Swapping side chains on a minibinder against a Sphingomonas DM2 domain

A tryptophan, with its broad, flat indole ring, is the most distinctive residue of this site on the DM2 domain-containing protein from Sphingomonas. Around it lie hydrophobic side chains, lysines, arginines and a glycine-rich loop. All structures here are computed, and each outcome reflects a predicted interface score rather than a measured affinity.

Target sequence: MARTAEKSGKGETAAAEKKTKATAKPAAKATGSARGGITAPVTPSADLAEIVGKADLPRSEVVKKVWEYIKKHDLQDAKDRRQINGDDKLQKIFGKPSVSMFEMNKHLSAHLTAKKD

Starting binder, 75 residues: QKKKKSKKEVFKILYRDALEYAKEVGEDLLEPIIIFIAYDIFKEYGYDPDNEEDEKIMEKVAERIIKIVKKKLKQ

Initially, the binder's second helix makes most contacts: L29 and P32 rest on target W67, I33 and F36 on target V63, and I35 on target M101 and F102. Each trial applies several swaps to the reference, the best design so far.

Trial 1, D17E+K43R, is predicted to be neutral. In the binder's first helix, E17 only grazes target I38, as D17 did. In the second, R43 hydrogen-bonds to target S109 but sits near the like charge of target R59, so gain and repulsion may cancel. The reference stands.

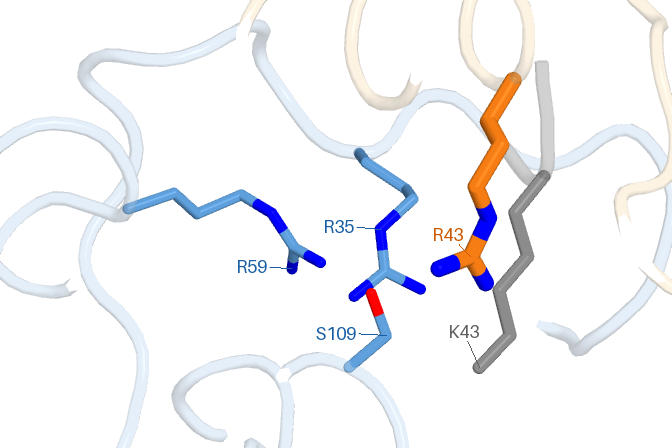
K43R near target R59 and S109, with the old side chain gray, the new one orange and target residues blue. Here and below, any dashes link polar atoms that lie close in one sampled model; the text counts only contacts that most of the models share.

Trial 2, D17V+P32I+Y39P, comes out behind in the prediction, with no reliable placement of the binder. P32 had rested on target W67, and Y39 on target N105 and K106. Proline at 39 removes an aromatic ring and may distort the helix, though the three swaps cannot be separated.

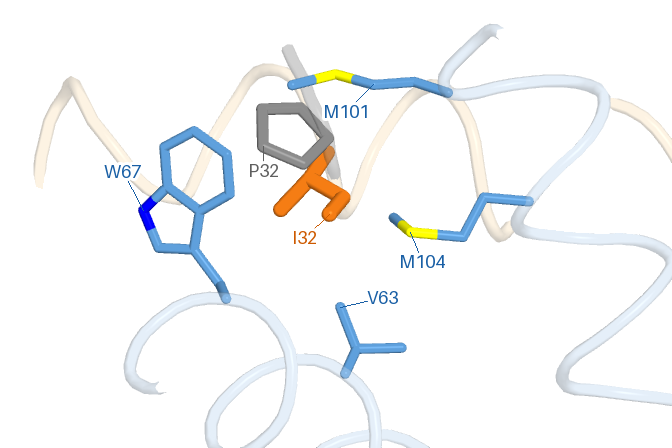
P32I with target V63, W67 and M101.

Trial 3, R16E+I33F+F36E+P49T, is predicted to be tolerated, without displacing the reference. The binder shifts, and F33 spreads over target I38, S60 and V63. E36 gives up the phenylalanine's contacts with target N105, L108 and L112 but forms a salt bridge with R59. These gains may offset the lost packing. Binder positions 16 and 49 still contribute little contact.

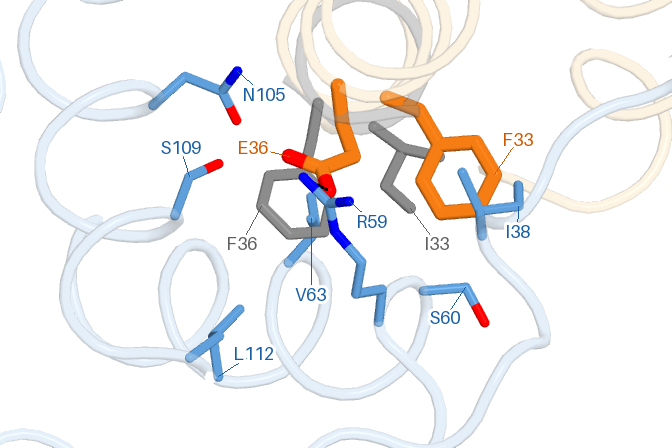
F36E and I33F among target I38, R59, S60 and V63.

Trial 4, K43E+E63D, is level with the reference by the score and is set aside. In a shifted pose, E43 merely brushes target K29. The shorter D63, in the third helix, keeps the salt bridge to target R82 but leaves F102, a contact that seems dispensable here.

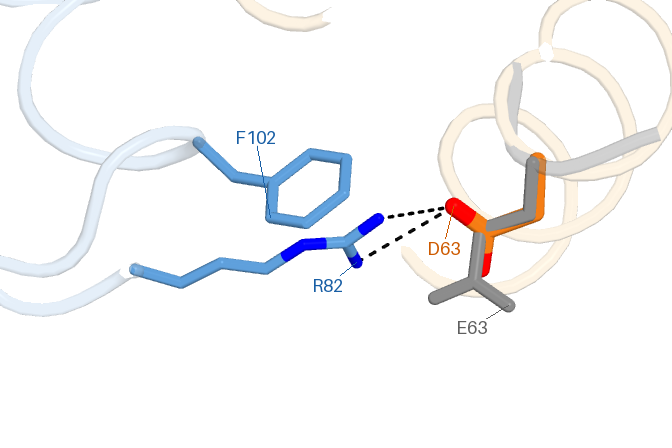
E63D near target R82 and F102, with the old binder laid onto the new pose.

Trial 5, I35A+E44K+Y45K, is predicted to be beneficial. A35 still touches target M101 and F102, and a backbone hydrogen bond to N105 replaces the isoleucine's packing there. Binder E31, Y39 and A62 gain contacts with target M101, S109 and F102, respectively, suggesting that the small alanine lets the helices settle closer. K44 skims target G36 and G37, while K45 makes no lasting contact. All three swaps enter the reference.

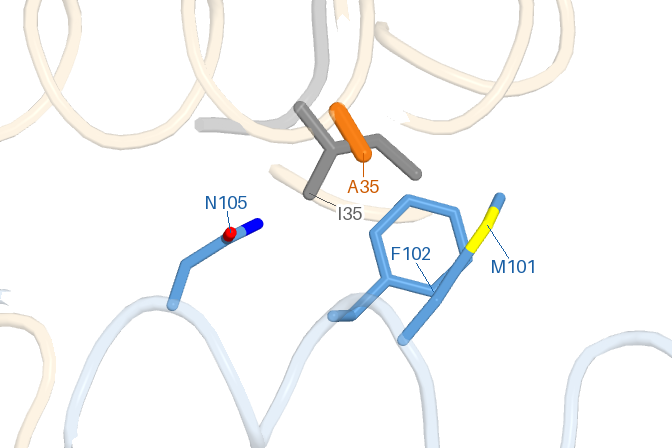
I35A against target M101, F102 and N105.

Trial 6, P32V+F36S+E59M+E63Q, is predicted to be severely damaging and yields no trustworthy pose. Serine is probably too small and polar to replace F36 against target I38, R59, V63 and N105. Glutamine also removes the charge that paired with target R82, while the other swaps alter the partners of target W67 and F102.

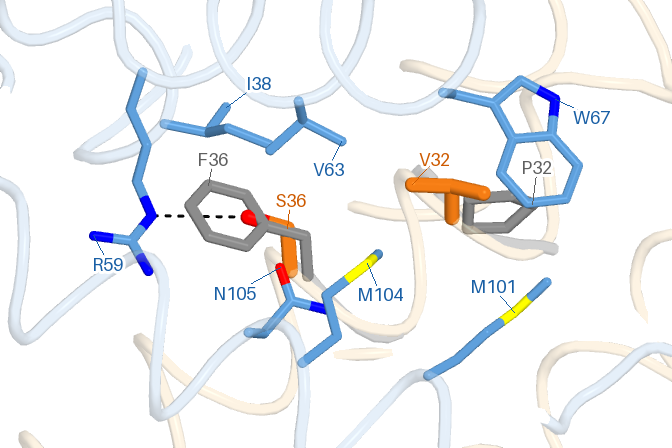
F36S and P32V with target I38, R59, V63 and W67.

Trial 7, A35Y+Y39N, is inferior by the score. Y35 touches target M101 and F102 but loses the hydrogen bond to N105. N39 reaches only target K106, where tyrosine also covered N105 and S109. Binder E31 loses target R82 and M101, and new contacts from binder P49 and E55 apparently do not compensate. The small and large side chains seem better suited to their previous places.

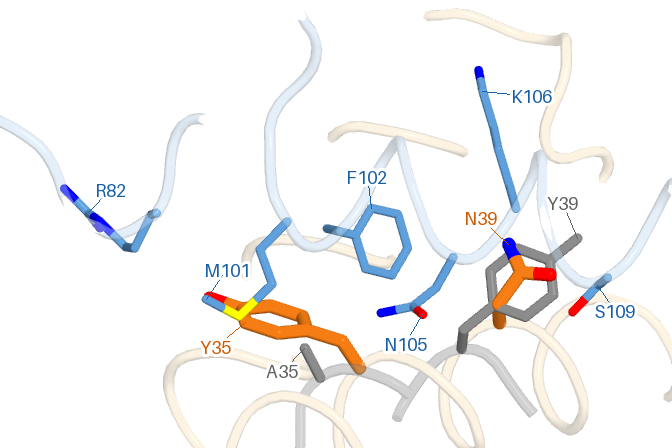
A35Y and Y39N beside target M101, F102, N105 and K106.

Trial 8, Y21A+E31V+E59Y, falls far behind in the prediction. A21 loses most of the tyrosine's packing on target I38 and T39, and V31 keeps target M101 but cannot form the salt bridge to R82. Y59 stays on target F102 and adds a hydrogen bond to S100. The binder moves, and the losses appear to outweigh that new bond.

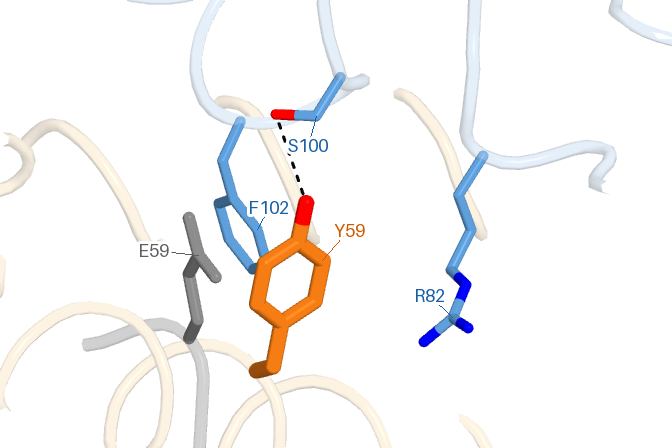
E59Y near target S100 and F102.

Trial 9, L29V+P32N+D40E+I66F, is predicted to be strongly deleterious. No dependable pose emerges, so the cause is uncertain. L29 and P32 both lay against target W67, and a shorter valine and a polar asparagine may cover that ring poorly. Lengthening D40 could also disturb its hydrogen bond to the backbone of target G37.

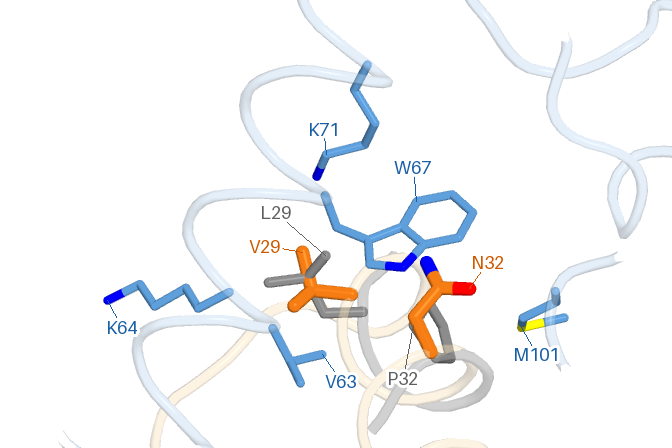
P32N and L29V around target K64 and W67.

Trial 10, D28L+P32K+I37V+E59D, is far inferior by the score, and the binder's position is unresolved. Lysine replaces the compact partner of target W67 with a long cation near an already basic surface. V37 and D59 also shorten side chains that touched target I38 and F102, respectively. Any of these could contribute.

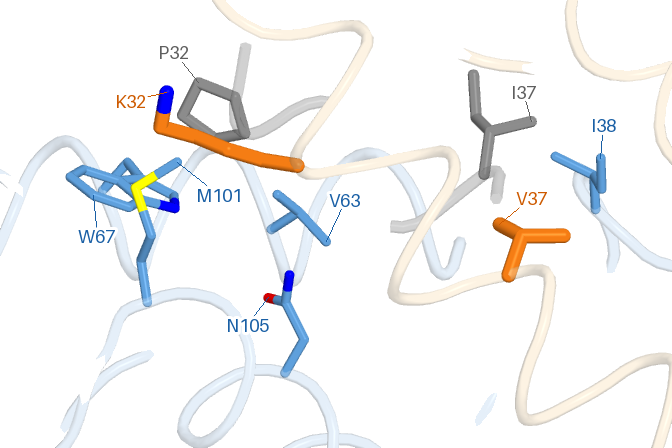
P32K and I37V with target I38, V63 and W67.

Trial 11, P32E+I33E+I66F, is predicted to be highly damaging, with no credible arrangement of the complex. Two carboxylates replace the nonpolar partners of target W67 and V63, where shedding water would probably be costly. The bulkier F66, at a position with only faint contacts, may also matter.

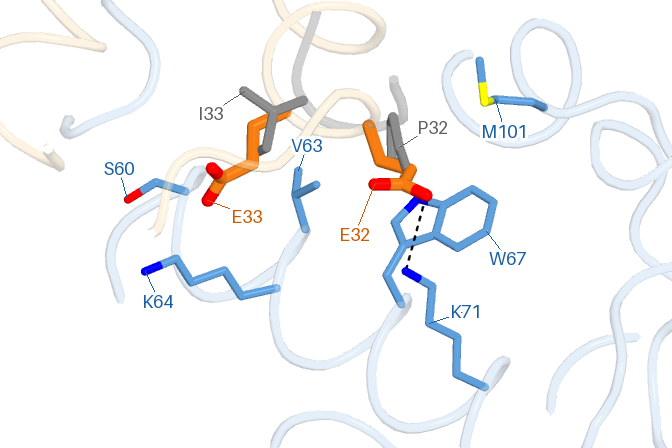
P32E and I33E near target V63 and W67.

Trial 12, K2M+D28E+F36L+E63S, comes out ahead in the prediction. D28 hardly reached target K71, whereas the longer E28 makes a salt bridge and a backbone hydrogen bond with it. L36 keeps the phenylalanine's partners, target I38, R59, V63 and N105, and S63 holds target R82 by a hydrogen bond. Binder I66 gains target F102, although L29 leaves target W67 and A35 leaves target M101. M2 has no persistent contact. The added reach at 28 is a plausible benefit, and all four swaps carry forward.

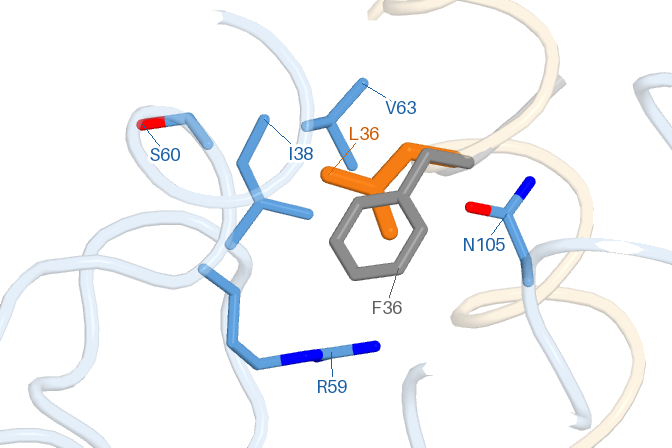
F36L among target I38, R59, V63 and N105.

Trial 13, I33V+K44F+A62L, is predicted to be sharply deleterious and gives no convincing pose. Valine shortens the side chain on target S60, leucine may crowd target F102 where alanine fitted, and phenylalanine adds bulk near target G36. The contacts cannot single out a cause.

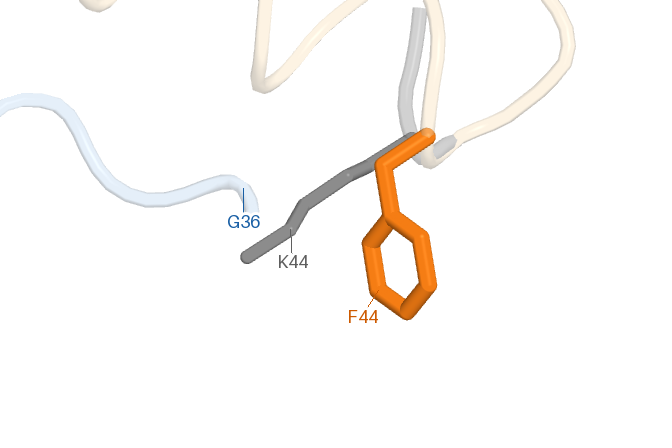
K44F near target G36, with the variant laid onto the earlier design's pose.

Trial 14, I33A+L36M+I66M, ends up well behind in the prediction. M36 reaches target L108 and L112 but leaves I38. A33 only brushes target V63, and M66 loses target F102. As the pose shifts, binder L29 regains target W67, but both links to target R82 and the hydrogen bond to N105 disappear. Extra reach at one position apparently cannot repay losses across the interface.

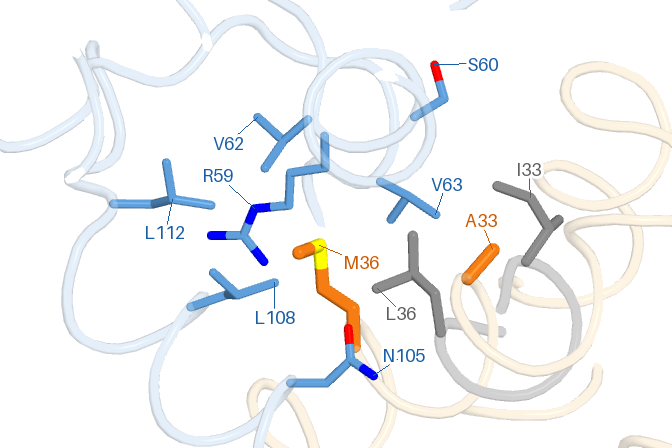
L36M and I33A with target V63, N105, L108 and L112.

Trial 15, Y21V+D40M, is superior by the score. V21 gives up packing on target I38 and T39, while M40 trades a salt bridge with target R59 for packing on R59 and G36. Target R35 now forms salt bridges with binder E20 and E24, and its backbone hydrogen-bonds to binder D17. Removing the tyrosine may make room for this loop, though neither swap is tested alone. Both join the reference.

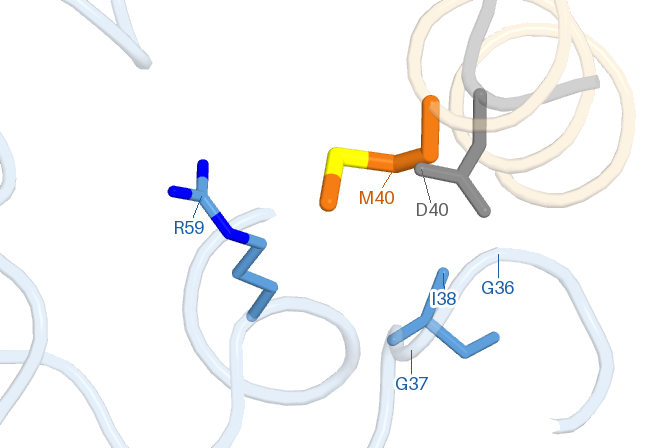
D40M beside target G36 and R59.

Trial 16, E24S+P32A, is predicted to be deleterious, leaving the reference unchanged. A32 still touches target W67, but S24 cannot keep the salt bridge to target R35, and binder D17 loses its hydrogen bond there too. The weakened hold on R35 is the visible explanation, although a cost from replacing proline remains possible.

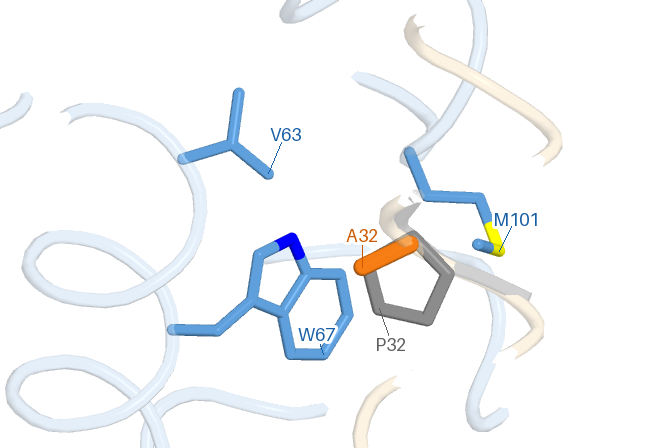
P32A with target V63, W67 and M101.

The best design overall is that of trial 15, which also carries the swaps of trials 5 and 12. It is far superior to the start by the score, and its interface is predicted with confidence.

Final binder: QMKKKSKKEVFKILYRDALEVAKEVGEELLEPIIALIAYMIFKKKGYDPDNEEDEKIMEKVASRIIKIVKKKLKQ

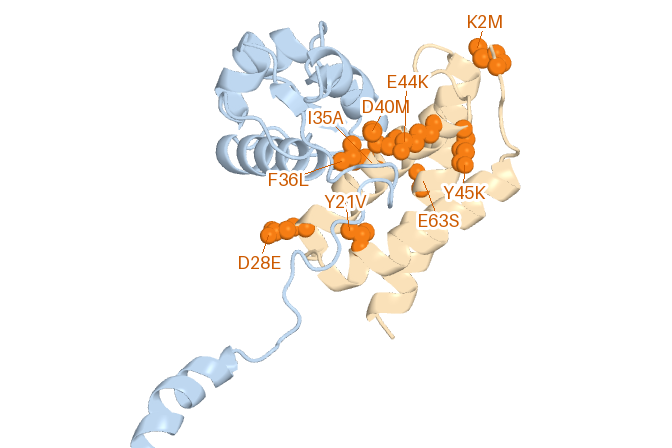
The final complex, with the target pale blue, the binder pale orange and side chains that differ from the start as orange spheres.

For this target, the predictions favor a largely nonpolar second helix: P32 on target W67, I33 on target S60 and V63, L36 and M40 by target R59, and I37 on target I38. They favor a small residue at binder position 35, against target F102 and N105, and tyrosine at 39, across target N105, K106 and S109. Binder M58, E59, A62 and I66 complete the packing around target F102.

Around this core, the predictions favor acids that reach the target's basic residues: binder E20 and E24 to R35, E28 to K71, E31 to R82, and D50 to K106.

The changes to avoid, judging from grouped swaps only, are replacing binder P32 or Y39, shrinking I33, adding bulk at 35 or 62, and removing the acids at 24 or 31. Position 36 is more flexible, since glutamate is tolerated there alongside F33, but the best predicted design uses leucine.